# Varying a nanobody against an SGNH/GDSL hydrolase

The target is an SGNH/GDSL hydrolase family protein from Mucilaginibacter antarcticus.

Target sequence: MDPAPSVPIGVKETSTIVILGSSTAQGFGASSPDSSWAKKLEVFMNKKSKSNFVNLAYGGFTTYHVLPSGCTAPEKIQPDTARNITKALSYKPTLVIISLPNNDVANNYTNKEIVENFGKLTHILDSSKIQYIVFSTQPRDFTTLEQRRQITTLNDTLKAVYGYHFNDFLAALSDTDYFIKPEVAYGDAVHINNAGHTIIFNAISKHALLTNSCKCSVSN

Starting nanobody, numbered sequentially rather than by an antibody scheme: QVQLVESGGGLVQAGGSLRLSCAASGATISRLSITWFRQAPGKEREFVAAVFSVNGSTTYLPSVKGRFTISRDNAKNTVYLQMSSLKPEDTAVYYCGGIEEPSSIRPKRYKYWGQGTQVTVSS

None of these binders has been made or tested, and all structures and binding effects are computed predictions.

## 1. Phe52 to Gly and Arg106 to Asp

The variant carrying Phe52 to Gly and Arg106 to Asp shows a large predicted loss of affinity against the starting design, our first reference.

In the reference, Phe52 of CDR2 rests against the target's Gly187, Asp188 and Ala189. Arg106 of CDR3 forms a salt bridge with the target's Asp175 and lies against Phe179. The variant cannot be placed on the target with confidence. Glycine removes the ring, and aspartate puts a negative charge where a positive one met an acid. Either could be responsible, and neither is kept.

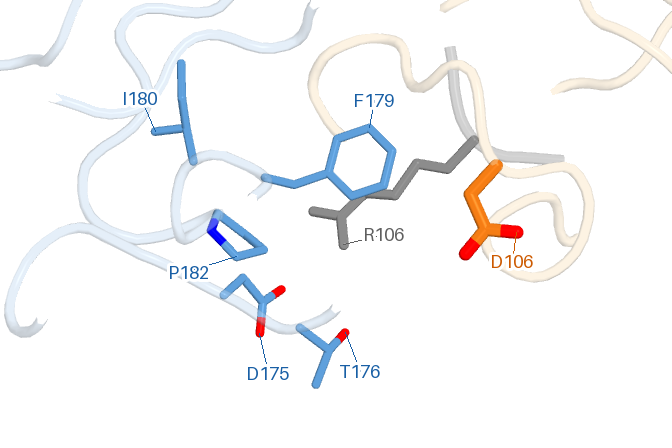
Arg106 to Asp, with the variant laid onto the earlier design's pose near target Asp175 and Phe179, showing the old side chain in gray, the new one in orange and target residues in blue. These views use one predicted model apiece and draw its polar contacts as dashes; the description keeps to bonds found in a majority of the models.

## 2. Ile105 to Arg

Carrying Ile105 to Arg, the binder is predicted to bind far more weakly than the reference.

Ile105, in CDR3, sits against the target's Thr143 and Phe179, whose methyl group and ring suit a compact hydrocarbon side chain. With arginine, no reliable binding pose emerges. A long, charged residue probably fits this spot poorly, so isoleucine stays.

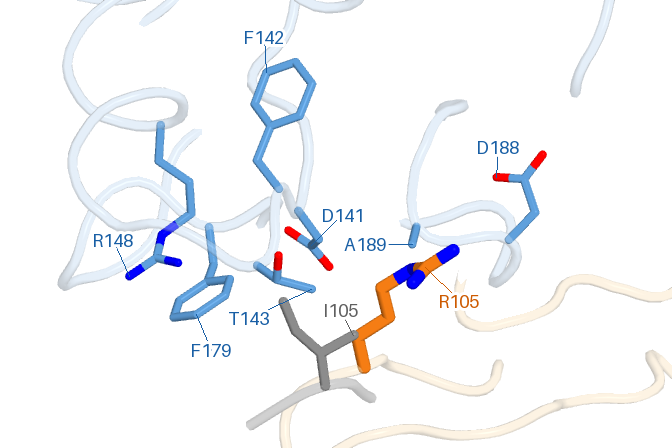
Ile105 to Arg, with target residues including Asp141, Thr143, Arg148 and Phe179.

## 3. Phe52 to Trp

If Phe52 is replaced by Trp, the binder is expected to hold the target much more strongly.

Like phenylalanine, tryptophan lies against the target's Asp188 and Ala189, but it also forms a hydrogen bond to the backbone of Asp188. Its indole offers a broader face and an NH donor that a phenyl ring lacks. That pairing of surface contact and a directional bond probably explains the gain. This variant becomes the reference.

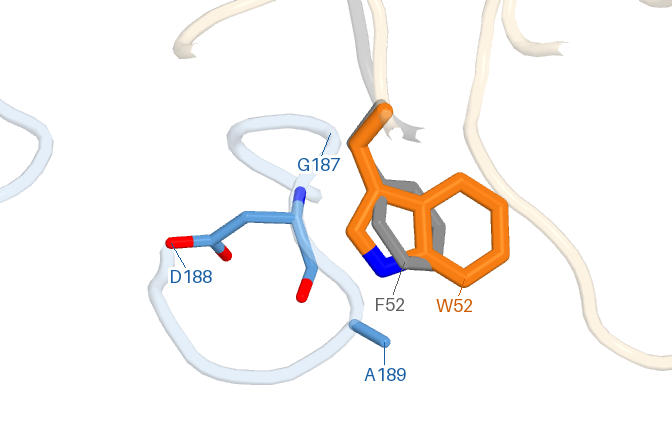
Phe52 to Trp beside target Gly187, Asp188 and Ala189.

## 4. Ile105 to Tyr

Incorporating Ile105 to Tyr sharply reduces predicted affinity.

Isoleucine's contacts with the target's Thr143 and Phe179 give way to an uncertain binding mode. Tyrosine might seem a natural partner for Phe179, yet it fares as poorly as arginine. Both are longer than isoleucine and have polar tips, which suggests a site with little room that prefers an aliphatic group. The reference is unchanged.

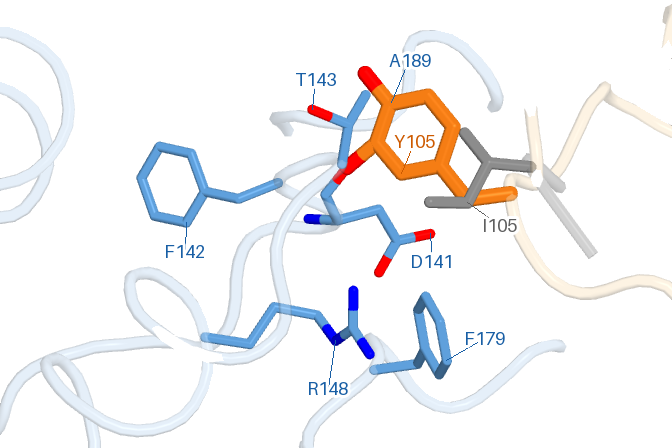
Ile105 to Tyr, with target residues including Phe142, Thr143 and Phe179.

## 5. Ile99 to Arg and Arg109 to Tyr

The variant with Ile99 to Arg and Arg109 to Tyr has about the same predicted affinity as the reference.

Both positions belong to CDR3. Residue 99 has no persistent contact with the target as either isoleucine or arginine. At 109, tyrosine preserves arginine's contact with the target's Pro182 and adds a hydrogen bond to Asp175. The extra bond brings no net benefit, although opposing effects of the two replacements could be cancelling. The pair is not adopted.

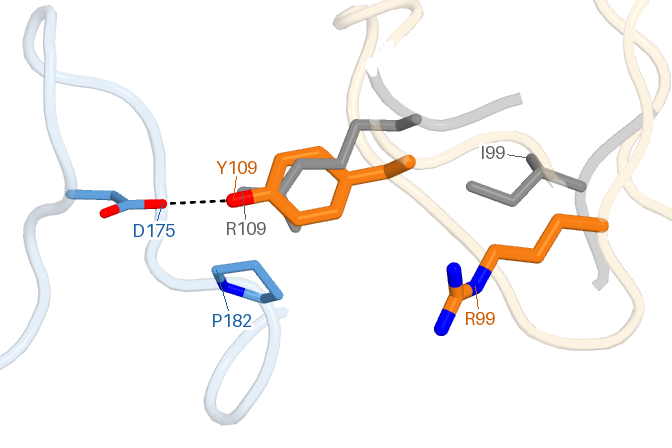
Arg109 to Tyr and Ile99 to Arg, with target Asp175 and Pro182.

## 6. Asn55 to Gln

Carrying Asn55 to Gln, the binder is severely impaired in predicted binding.

Asn55, in CDR2, forms a hydrogen bond with the target's Asp188. Glutamine has the same amide on a chain one carbon longer, yet the modelled complex no longer has a dependable arrangement. Hydrogen bonds are sensitive to distance and angle, so the extra reach may misplace the amide. Asn55 is retained.

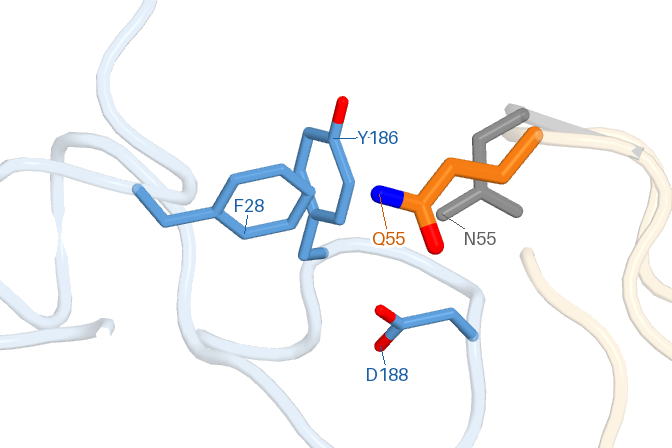
Asn55 to Gln near target Phe28, Tyr186 and Asp188.

## 7. Ser104 to Gly and Arg109 to Tyr

If Ser104 becomes Gly and Arg109 becomes Tyr, the binder is predicted to bind more strongly.

Ser104, in CDR3, has no stable target contact, and glycine only grazes the target's Asp141. Tyr109 again lies against Pro182, this time without the bond to Asp175. Elsewhere, the binder's Pro62 meets the target's Thr143, and Arg106 gains a hydrogen bond to the target's Thr176.

Glycine may let the loop settle differently, and aromatic rings often pair well with proline. Neither replacement is tried alone, so the credit belongs to the pair. Both enter the new reference.

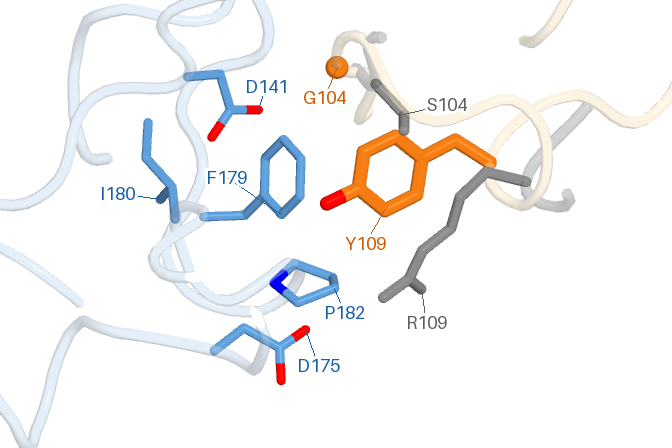
Arg109 to Tyr and Ser104 to Gly, with target residues including Asp141, Asp175 and Pro182.

## 8. Ser33 to Val and Trp52 to Val

Incorporating Ser33 to Val and Trp52 to Val greatly lowers the computed affinity.

Ser33, in CDR1, makes no lasting contact with the target, whereas Trp52 covers the target's Asp188 and Ala189 and bonds to the backbone there. The variant has no well-defined pose. Valine can supply neither the broad ring nor the donor, making position 52 the likelier cause, though a disturbance from Val33 cannot be excluded. Both replacements are dropped.

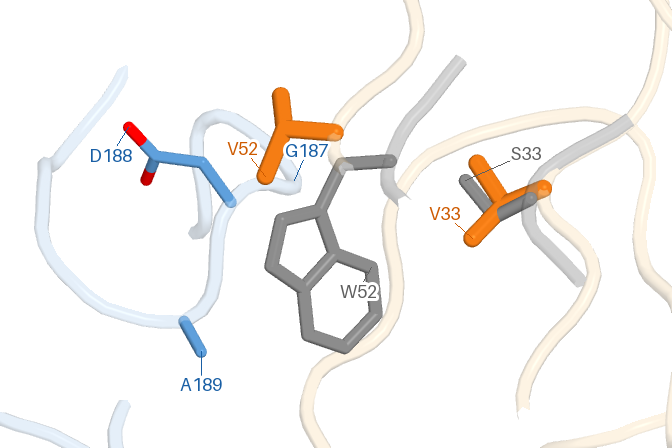
Trp52 to Val and Ser33 to Val, with the variant laid onto the earlier design's pose beside target Gly187, Asp188 and Ala189.

## 9. Val54 to Gln

The Val54 to Gln variant shows a steep loss in predicted affinity.

Val54, in CDR2, nestles against the target's Tyr186, Gly187 and Asp188. Glutamine still reaches Tyr186 and Gly187 but loses Asp188, while the binder's Asn55 now touches Tyr186. The contacts change modestly for so large an effect. A short, branched, nonpolar side chain may match this loop better than a flexible polar one. The reference keeps valine.

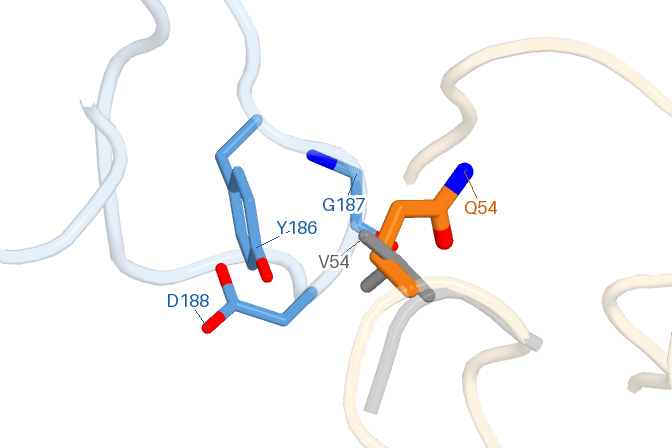
Val54 to Gln beside target Tyr186, Gly187 and Asp188.

## 10. Gly104 to Met and Tyr109 to Leu

Carrying Gly104 to Met and Tyr109 to Leu, the binder is modelled as much weaker than the reference.

Where glycine skims the target's Asp141, methionine reaches Ile180 and Ala185. Leucine keeps only a faint version of tyrosine's contact with Pro182. The binder's Arg106 trades its hydrogen bond to Thr176 for one to the backbone of Ile180, and Pro62 leaves Thr143.

The new hydrophobic contacts evidently do not compensate. A shifted CDR3, poorer coverage of Pro182, or both could account for the loss. Neither replacement is carried forward.

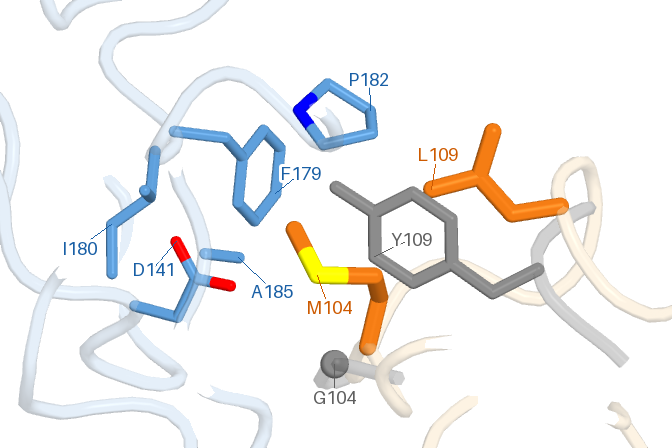
Gly104 to Met and Tyr109 to Leu, with target residues including Asp141, Ile180, Pro182 and Ala185.

## 11. Ile99 to Lys

If Ile99 is replaced by Lys, the binder is expected to bind the target more strongly.

Neither side chain stays in touch with the target. The variant even gives up the contact between its Pro62 and the target's Thr143, along with the bond from Arg106 to Thr176, so the contacts do not explain the gain. An indirect effect on the loop is possible. Positive charge alone is a doubtful explanation, since Arg99 brought no gain when paired with Tyr109. The Lys99 variant becomes the reference.

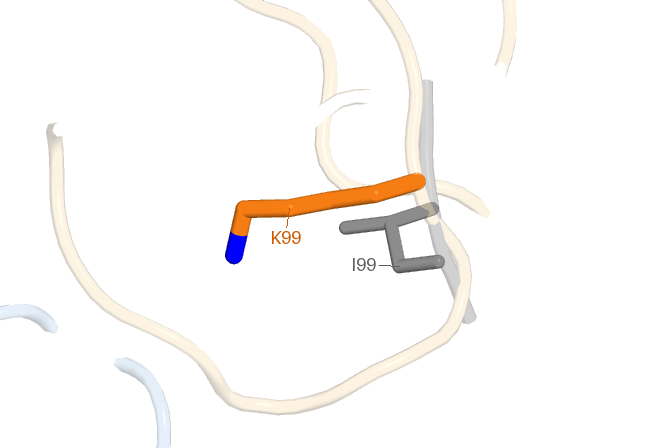
Ile99 to Lys, with no target residue close enough to be drawn.

## 12. Trp52 to Phe and Gly104 to Ser

Incorporating Trp52 to Phe and Gly104 to Ser, both returns to the starting residues, reduces predicted affinity.

Phenylalanine covers the target's Gly187, Asp188 and Ala189, as tryptophan does in the reference, but cannot make the backbone hydrogen bond. Ser104 brushes Phe179 as well as Asp141, and the binder's Arg106 regains its bond to Thr176. The loss agrees with tryptophan's advantage in variant 3, although serine's share is not isolated. Trp52 and Gly104 remain.

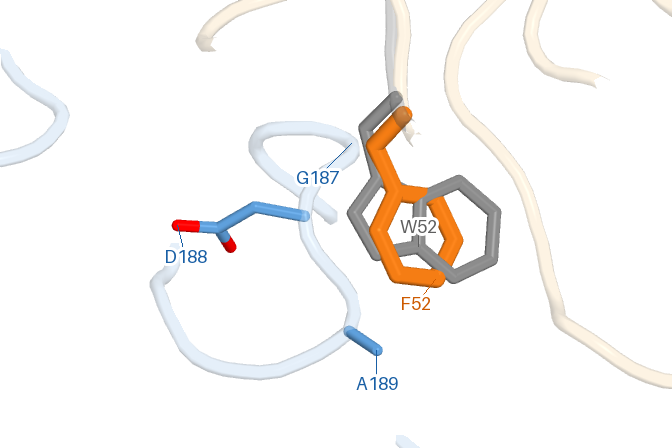
Trp52 to Phe beside target Gly187, Asp188 and Ala189.

## 13. Val54 to Tyr

The Val54 to Tyr variant gives a large drop in computed affinity.

Valine fits against the target loop from Tyr186 to Asp188, but with tyrosine the binder's placement becomes uncertain. Glutamine and tyrosine differ widely in chemistry, yet both are larger and more polar than valine. Their shared result suggests a close fit that favors a small nonpolar residue. The reference stands.

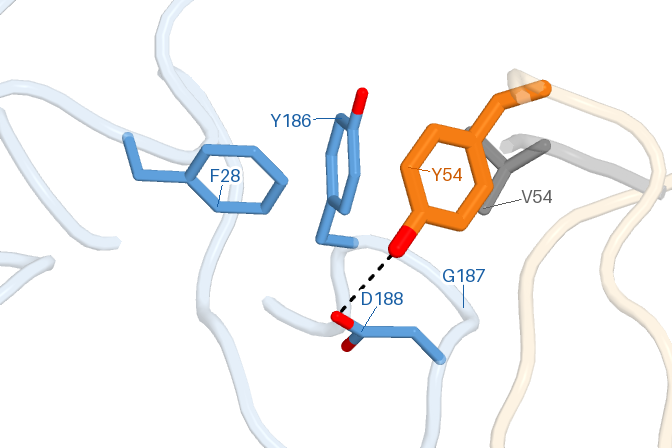
Val54 to Tyr near target Phe28, Tyr186, Gly187 and Asp188.

## 14. Gly104 to Lys

Carrying Gly104 to Lys, the binder is predicted to be far weaker than the reference.

In place of glycine's light touch on the target's Asp141, lysine stretches along Asp175, Phe179 and Pro182 and forms a salt bridge with Asp175. The binder's Arg106 gains a salt bridge with Asp177, its Pro62 meets Thr144, and its Ile105 loses contact with Asp141.

These changes suggest that the long side chain pushes the binder into a less favorable arrangement, as methionine may have done. New salt bridges need not pay for a disturbed fit, and Lys104 is not kept.

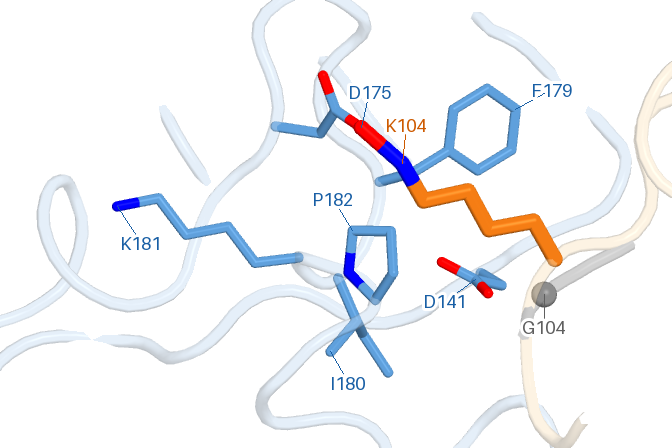
Gly104 to Lys, with target residues including Asp141, Asp175, Phe179 and Pro182.

## The resulting design

The best design overall is variant 11, which carries Phe52 to Trp, Ile99 to Lys, Ser104 to Gly and Arg109 to Tyr. It is predicted to bind far more strongly than the starting nanobody, with a confidently modelled interface.

Final sequence: QVQLVESGGGLVQAGGSLRLSCAASGATISRLSITWFRQAPGKEREFVAAVWSVNGSTTYLPSVKGRFTISRDNAKNTVYLQMSSLKPEDTAVYYCGGKEEPSGIRPKYYKYWGQGTQVTVSS

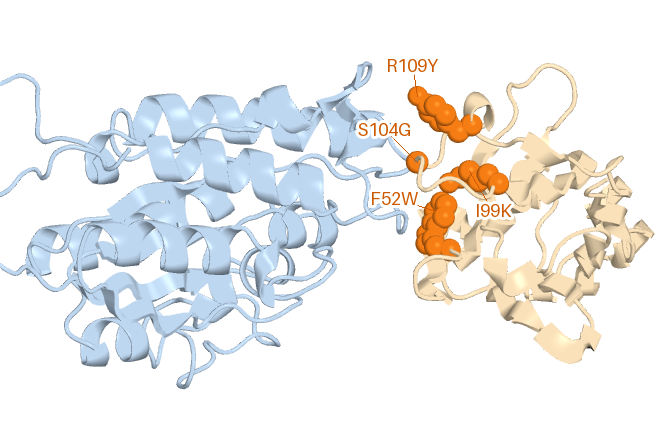
The whole final complex, with the target in pale blue, the binder in pale orange and side chains that differ from the start as orange spheres.

## What this target wants from a binder

Against the target loop from Tyr186 to Ala189, the predictions favor a closely fitted CDR2. That means a broad ring with a hydrogen bond donor at 52 (Trp), a small nonpolar side chain at 54 (Val) and a short amide at 55 (Asn) to meet Asp188.

In CDR3, they favor compact Ile105 against the target's Asp141, Thr143 and Phe179, with framework Phe47 also touching Thr143. Positively charged Arg106 pairs with the target's Asp175, and Tyr109 covers Pro182. Glycine is preferred at 104, although the support for binder residues 104, 106 and 109 comes largely from paired replacements. Lys99 helps without a steady target contact.

The predictions argue against longer side chains at binder positions 54, 55, 104 and 105. With less certainty, they also disfavor removing the ring at 52 or reversing the charge at 106. Added contacts are not enough on this surface, where preserving the existing fit appears to matter more.